# Editing a nanobody against an RNA methyltransferase

An arginine on a helix marks this site on ribosomal RNA large subunit methyltransferase H from Jonquetella, where a nanobody meets both the helix and a nearby strand. All structures here are predicted, and the binding outcomes are computed from them rather than measured.

Target sequence: MKLLVAAVGRPKEAFILQGVASYLERLRPFMAASLTLIPDGRLGKLDRLRRMEAEGAEILKLLGDRDQLIALDERGRTFTSEAFSKELFSQLDSSPGRLVLLIGGPWGISPQVKERASSLWSLSSLTFPHELALLVLAEQLYRAASIRAGTGYHHP

Starting nanobody: QVQLVESGGGLAKPGGSLRLSCVATGTGFTILTMGWYRQAPGKDRELVAEINRYGRIKYADSVKGRFTISRDDAKNAVYLQMSDLKSEDTAVYYCNIFLPIESGGRLTLDTYWGQGTRVTVSS

Predicted complex (target, then binder):
Amino acid sequence: MKLLVAAVGRPKEAFILQGVASYLERLRPFMAASLTLIPDGRLGKLDRLRRMEAEGAEILKLLGDRDQLIALDERGRTFTSEAFSKELFSQLDSSPGRLVLLIGGPWGISPQVKERASSLWSLSSLTFPHELALLVLAEQLYRAASIRAGTGYHHP
Amino acid sequence: QVQLVESGGGLAKPGGSLRLSCVATGTGFTILTMGWYRQAPGKDRELVAEINRYGRIKYADSVKGRFTISRDDAKNAVYLQMSDLKSEDTAVYYCNIFLPIESGGRLTLDTYWGQGTRVTVSS
Repeated sequence: MKLLVAAVGRPKEAFILQGVASYLERLRPFMAASLTLIPDGRLGKLDRLRRMEAEGAEILKLLGDRDQLIALDERGRTFTSEAFSKELFSQLDSSPGRLVLLIGGPWGISPQVKERASSLWSLSSLTFPHELALLVLAEQLYRAASIRAGTGYHHP
Repeated sequence: QVQLVESGGGLAKPGGSLRLSCVATGTGFTILTMGWYRQAPGKDRELVAEINRYGRIKYADSVKGRFTISRDDAKNAVYLQMSDLKSEDTAVYYCNIFLPIESGGRLTLDTYWGQGTRVTVSS
């Protein structure tokens, strides 16, 4: 089982990246988990559409032909914790390559990336800054693995 | 380029001891987690022990009380002291590290593996 968490931009707050790394460390006994953060600094002068398109091109460069892409979007499918665990591991088991979970930039995900994605998922009906969404995703991945393994981290 | 070199494997008798060592080079950054996994013939690779940068340790239940993991950040090294060895401990032991790397404006946090060192426990 191979998981890539991909996001556009670096967290501005140090505690976010530290927290993301901490949860991904704890996830490693359950799956091959990695993180890639795509830079957004050189894109900051472009208009919104050109920035979104440039970010999309960089995301597509990360993907192999056998990778399965799921994009995180507040309008996507929502889950309970138990349902998220079941669906996450179903996708991991069925993917011929990596499962790639993507958090796009502040302006959303380009049409080319959406077309490549097999599904859209949502972490919550609430709106989060995308760097906080990254930390929440990392925590929820660990929670999902703990549910599958029955380790007791998750309390209903 | 990140490289991991394991040493210290070999043949031991039941009840014996071995000390595995792994040195990481080409890292350039603080290693977050260092650890040991093992794979016996016909079995899946399994966690043996890991230690994070704050000193928090996790052991597989099968080795608790017999194995001790430690790290030396000045040397970028991780060690596994194996005591009271059993035939069930026979496997190839793999060092791994969890490490951020920056290149071309990207940050990549990933796991890197050594080539493995064989441990055989037999009478």

Numbering is sequential along each chain, not by an antibody scheme. The binder's CDR3 loop pairs with the strand at target Leu35 and Leu37, and hydrogen-bonds to that arginine, Arg28. Each variant is made from and compared with the baseline, the best design so far.

## 1. Leu107Thr and Asp110Ser

Binder Leu107 rests against target Arg10, Leu17 and Leu37, pairing backbones with Leu37, while binder Asp110 touches target Ser34. What do Leu107Thr and Asp110Ser do?

Result: They are predicted to weaken binding greatly and are dropped. No reliable pose emerges. Lost hydrophobic contact at 107 is a plausible cause, but neither edit is isolated.

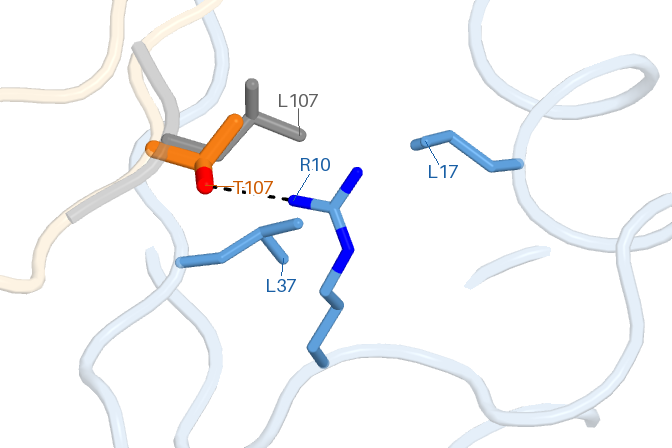
Leu107Thr, with the old side chain gray, the new one orange, and target Arg10, Leu17 and Leu37 blue. Dashes in these pictures mark polar contacts in a single prediction; the text follows the consensus of the predictions, so the two can differ.

## 2. Lys58Phe and Phe98Trp

Binder Lys58 grazes target Pro29, and binder Phe98 lies against target Leu24, Glu25 and Arg28. How do Lys58Phe and Phe98Trp fare?

Result: Predicted binding is about the same, so the baseline stays. Phe58 makes no lasting contact. Trp98 touches the same residues as phenylalanine, suggesting either ring fits.

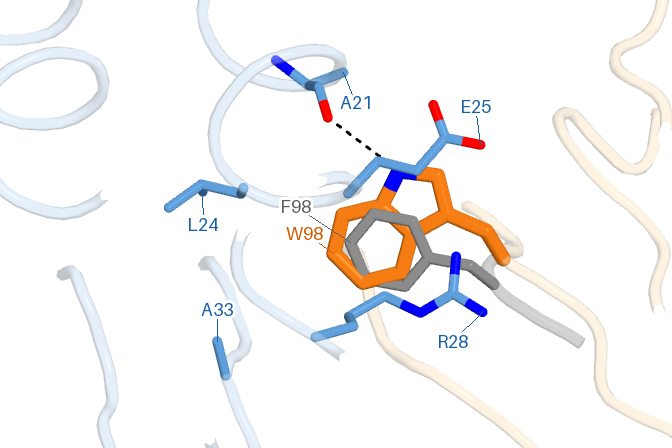
Phe98Trp beside target Leu24, Glu25 and Arg28.

## 3. Leu109Ala

Binder Leu109 contacts target Ala21 and Leu35 and shares a backbone hydrogen bond with Leu35. What follows from Leu109Ala?

Result: This edit alone is predicted to weaken binding sharply and is discarded. The binder cannot be placed with confidence. Alanine is probably too short to bridge helix and strand.

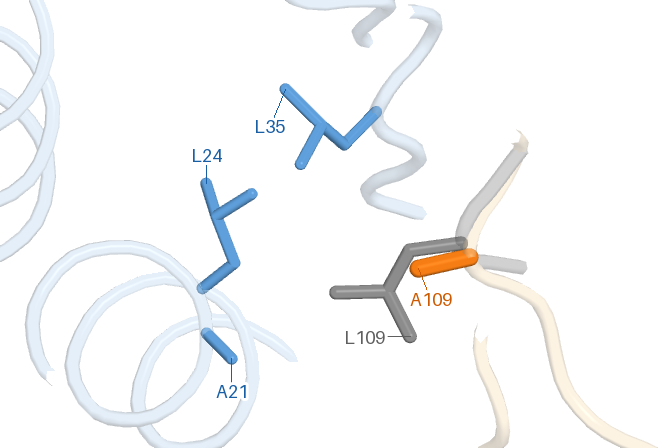
Leu109Ala with target Ala21, Leu24 and Leu35.

## 4. Thr33Tyr

In CDR1, binder Thr33 hydrogen-bonds to target Glu25. What does Thr33Tyr change?

Result: It is predicted to weaken binding greatly, and the baseline stands. Tyrosine lies against target Glu25 and Arg28, and binder Arg53 meets target Gln18, but binder Thr111 loses its hydrogen bond to Arg28. The bulky ring may shift the interface.

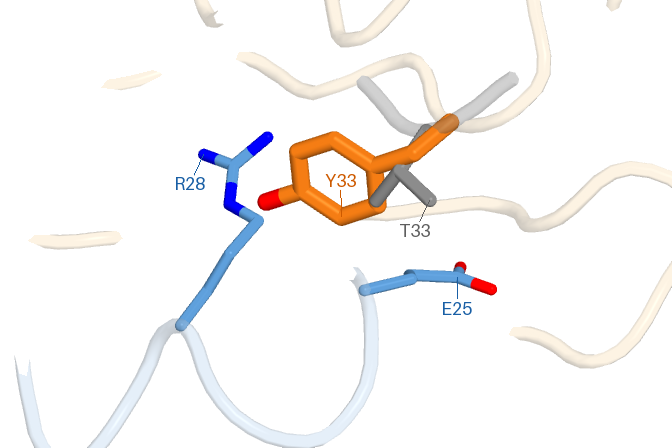
Thr33Tyr beside target Glu25 and Arg28.

## 5. Glu102Leu and Thr108Arg

Binder Glu102 forms a salt bridge with target Arg10, and binder Thr108 brushes target Leu35 and Thr36. What happens with Glu102Leu and Thr108Arg?

Result: The pair is predicted to weaken binding severely and is dropped. There is no dependable pose. Removing an acid and adding positive charge may both disfavor binding near target Arg10.

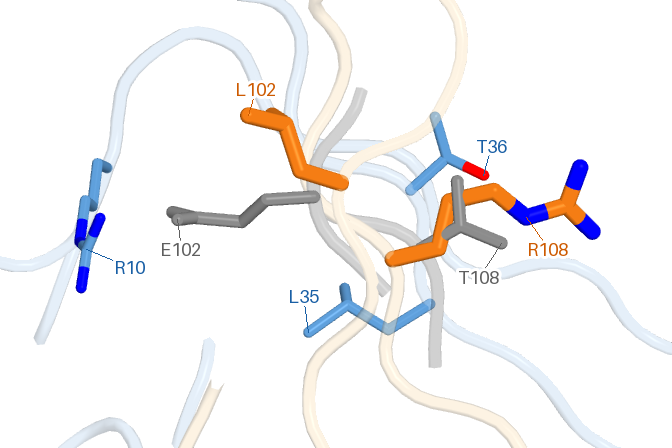
Thr108Arg and Glu102Leu with target Arg10, Leu35 and Thr36.

## 6. Thr108Ser and Thr111Tyr

Binder Thr108 skims target Leu35 and Thr36, while binder Thr111 hydrogen-bonds to target Arg28. What about Thr108Ser with Thr111Tyr?

Result: This variant is predicted to weaken binding and is set aside. Ser108 keeps the light contacts. Binder Tyr111, Tyr37 and Trp113 gather against Arg28, while binder Phe98 trades target Leu24 and Arg28 for Ala21. Replacing a hydrogen bond with bulk may crowd the arginine.

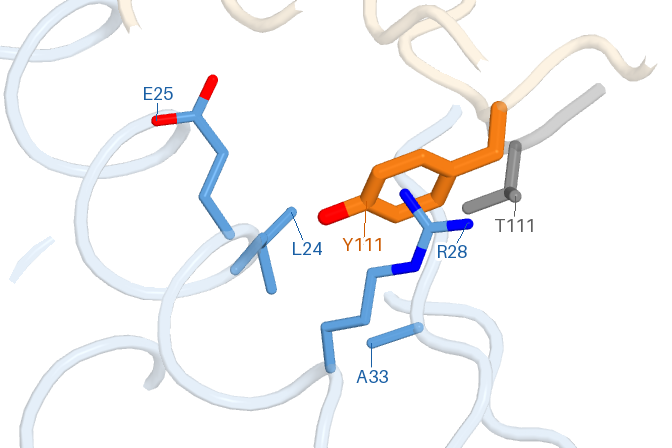
Thr111Tyr near target Leu24, Glu25 and Arg28.

## 7. Pro100Met

Binder Pro100, in CDR3, has no consistent target contact. Does Pro100Met matter?

Result: It is predicted to strengthen binding and joins the baseline. Methionine just reaches target Leu17, while binder Arg106 and Leu107 lose contact with target Leu62 and Arg10, respectively. These contacts hardly explain the gain; removing proline may relax the loop.

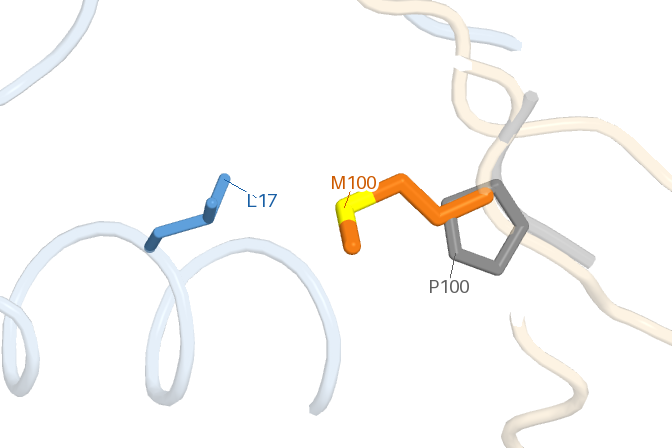
Pro100Met near target Leu17.

## 8. Gly105Trp and Thr108Leu

Binder Gly105 lightly touches target Leu37 and Pro39, as binder Thr108 does target Leu35 and Thr36. How do Gly105Trp and Thr108Leu compare?

Result: They are predicted to weaken binding and are not kept. Trp105 lies on target Ile38 and Pro39, and Leu108 remains peripheral, but binder Arg106 loses a baseline salt bridge to target Glu58. That loss, or losing glycine's flexibility, may outweigh the added contact.

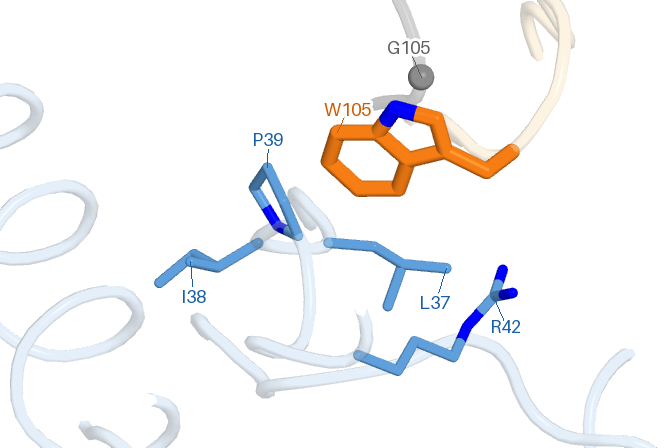
Gly105Trp with target Leu37, Ile38 and Pro39.

## 9. Arg53Lys

In CDR2, binder Arg53 grazes target Gln18. What does Arg53Lys do?

Result: Predicted binding is essentially unchanged, and arginine stays. Lysine makes no persistent contact, suggesting that this touch contributes little.

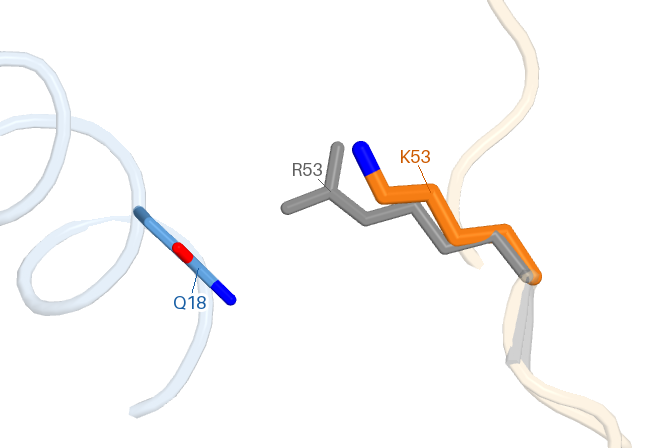
Arg53Lys near target Gln18.

## 10. Leu107Ile and Thr111Asp

Binder Leu107 now contacts target Leu17 and Leu37, and binder Thr111 hydrogen-bonds to target Arg28. What comes of Leu107Ile with Thr111Asp?

Result: The pair is predicted to strengthen binding, and both edits carry forward. Ile107 keeps the backbone bond to Leu37 and exchanges Leu17 for target Arg10, while Asp111 forms a salt bridge with Arg28. Binder Met100 settles against Leu17, and binder Leu32 against target Ala21 and Glu25. Charge pairing plausibly helps, though neither edit is tested alone.

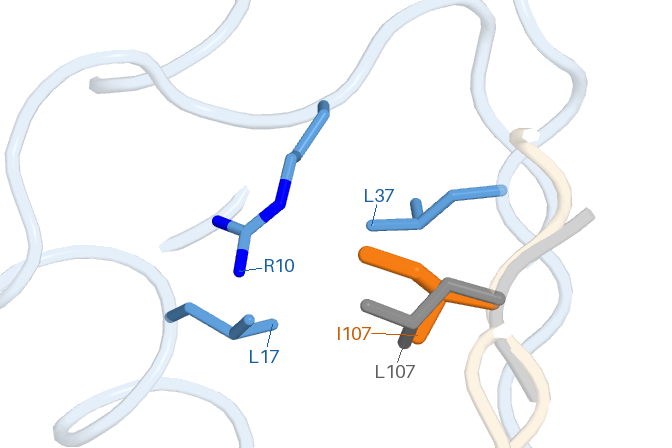
Leu107Ile with target Arg10, Leu17 and Leu37.

## 11. Leu109Trp and Asp110His

Binder Leu109 sits among target Ala21, Leu24 and Leu35, with binder Asp110 against target Ser34. How do Leu109Trp and Asp110His fare?

Result: Together they are predicted to weaken binding greatly, so the baseline holds. No trustworthy pose is found. Tryptophan may overfill leucine's space, although histidine could also contribute.

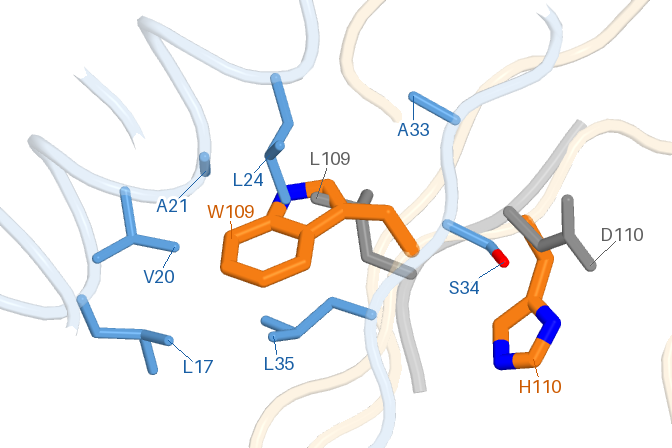
Leu109Trp and Asp110His laid onto the earlier design's pose, near target Ala21, Leu24, Ser34 and Leu35.

## 12. Met100Phe and Arg106Tyr

Binder Met100 contacts target Leu17, while binder Arg106 touches target Thr36 and forms a salt bridge with target Glu58. What do Met100Phe and Arg106Tyr change?

Result: Predicted binding stays about level, and neither is kept. Phe100 still meets Leu17. Tyr106 hydrogen-bonds to Glu58 and covers target Ile38 and Pro39. Binder Leu32 and Glu102 lose packing against target Ala21 and Arg10, respectively, so gains and losses may cancel.

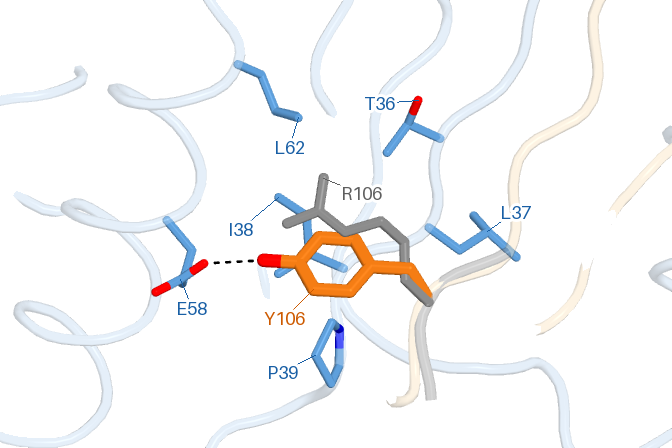
Arg106Tyr with target Thr36, Ile38, Pro39 and Glu58.

## 13. Tyr54Gly

Binder Tyr54, in CDR2, makes no lasting target contact. What follows from Tyr54Gly?

Result: Binding is predicted to remain similar, and the baseline is retained. Glycine also lacks a steady partner, so this position probably lies outside the interface.

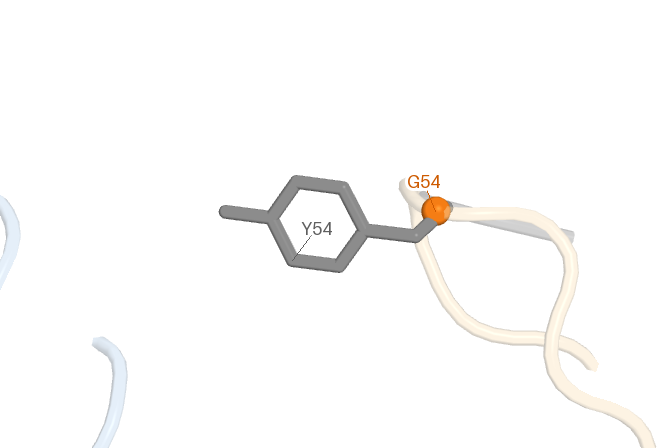
Tyr54Gly, with no target residue close enough to draw.

## 14. Leu32Asn and Phe98His

Binder Leu32 rests on target Ala21 and Glu25, and binder Phe98 on target Leu24, Glu25 and Arg28. What happens with Leu32Asn and Phe98His?

Result: These edits are predicted to weaken binding and are dropped. Asn32 only brushes its partners, and His98 loses Leu24. Binder Glu102 loses packing against target Arg10, and binder Asp110 switches from packing to hydrogen bonding with target Ser34. The polar replacements probably cover the helix's hydrophobic face less well.

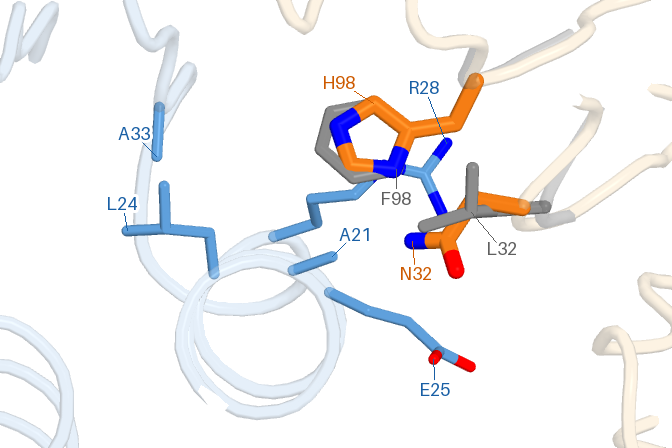
Phe98His and Leu32Asn with target Ala21, Leu24, Glu25 and Arg28.

## 15. Thr33Val and Arg106Leu

Binder Thr33 hydrogen-bonds to target Glu25 and touches target Arg28; binder Arg106 meets target Thr36 and Glu58. What about Thr33Val with Arg106Leu?

Result: This variant is predicted to strengthen binding and becomes the baseline. Val33 lies against Glu25 and Arg28, and Leu106 meets target Pro39, giving up the salt bridge. Glu25 gains a hydrogen bond from binder Asn52 but loses contact with binder Leu32. Compact nonpolar packing may help at either edited position.

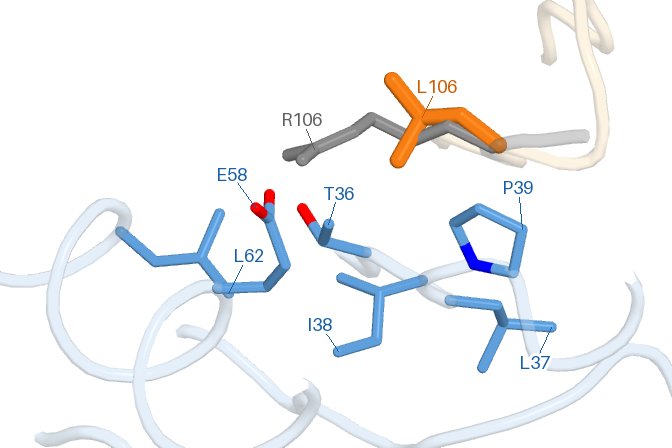
Arg106Leu with target Thr36, Pro39 and Glu58.

## 16. Ile107Gln and Asp110Gln

Binder Ile107 contacts target Arg10 and Leu37, pairing backbones with the latter, and binder Asp110 touches target Ser34. What do Ile107Gln and Asp110Gln do?

Result: They are predicted to weaken binding sharply and are discarded. The pose is uncertain. As in variant 1, a polar residue at 107 may suit Leu37 poorly, but both variants also remove Asp110.

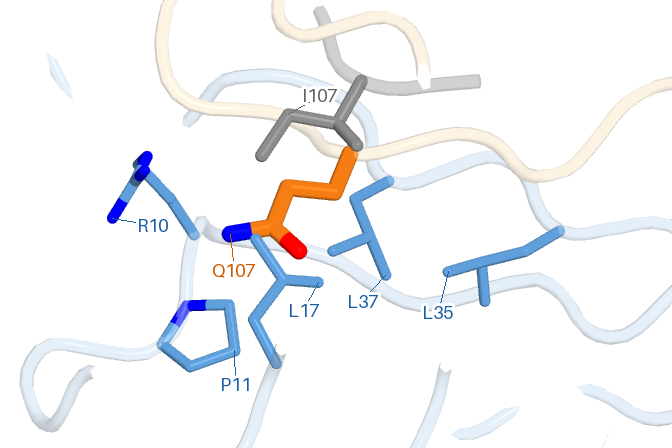
Ile107Gln laid onto the earlier design's pose, near target Arg10, Leu17 and Leu37.

## Which design comes out best?

Variant 15 does, carrying Thr33Val, Pro100Met, Arg106Leu, Leu107Ile and Thr111Asp. Together these are predicted to strengthen binding greatly over the start, with a confidently modelled interface.

Final nanobody: QVQLVESGGGLAKPGGSLRLSCVATGTGFTILVMGWYRQAPGKDRELVAEINRYGRIKYADSVKGRFTISRDDAKNAVYLQMSDLKSEDTAVYYCNIFLMIESGGLITLDDYWGQGTRVTVSS

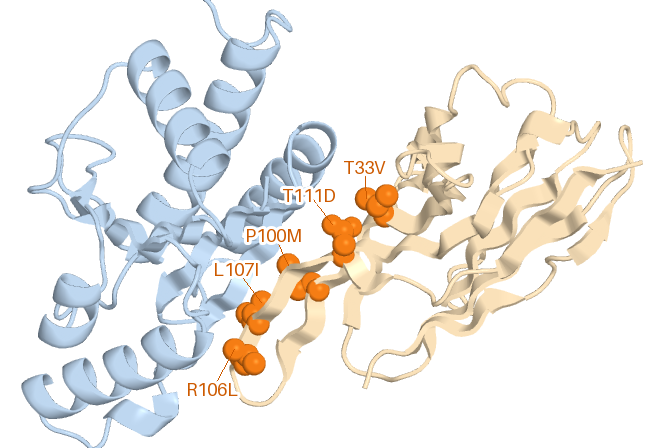
The final complex, with the target pale blue, the binder pale orange and side chains that differ from the start as orange spheres.

## What does this target want from a binder?

Along the strand, the predictions favor backbone pairing from binder positions 107 and 109 to target Leu37 and Leu35, supported by medium-sized hydrophobic side chains: isoleucine or leucine at 107, and leucine at 109. Nearby, binder Met100 and Leu106 cover target Leu17 and Pro39.

On the helix, they favor phenylalanine or tryptophan at binder position 98, leucine at 32 and a compact residue such as valine at 33. The target's charges find polar partners: Arg28 pairs with binder Asp111, Glu50 and Asn96, Arg10 with binder Glu102, and Glu25 with binder Asn52.

The clearest things to avoid in the binder are alanine at 109 and tyrosine at 33. Paired edits also argue, less directly, against polar residues at 32, 98 or 107, large rings at 105, 109 or 111, and replacing Glu102 or Asp110.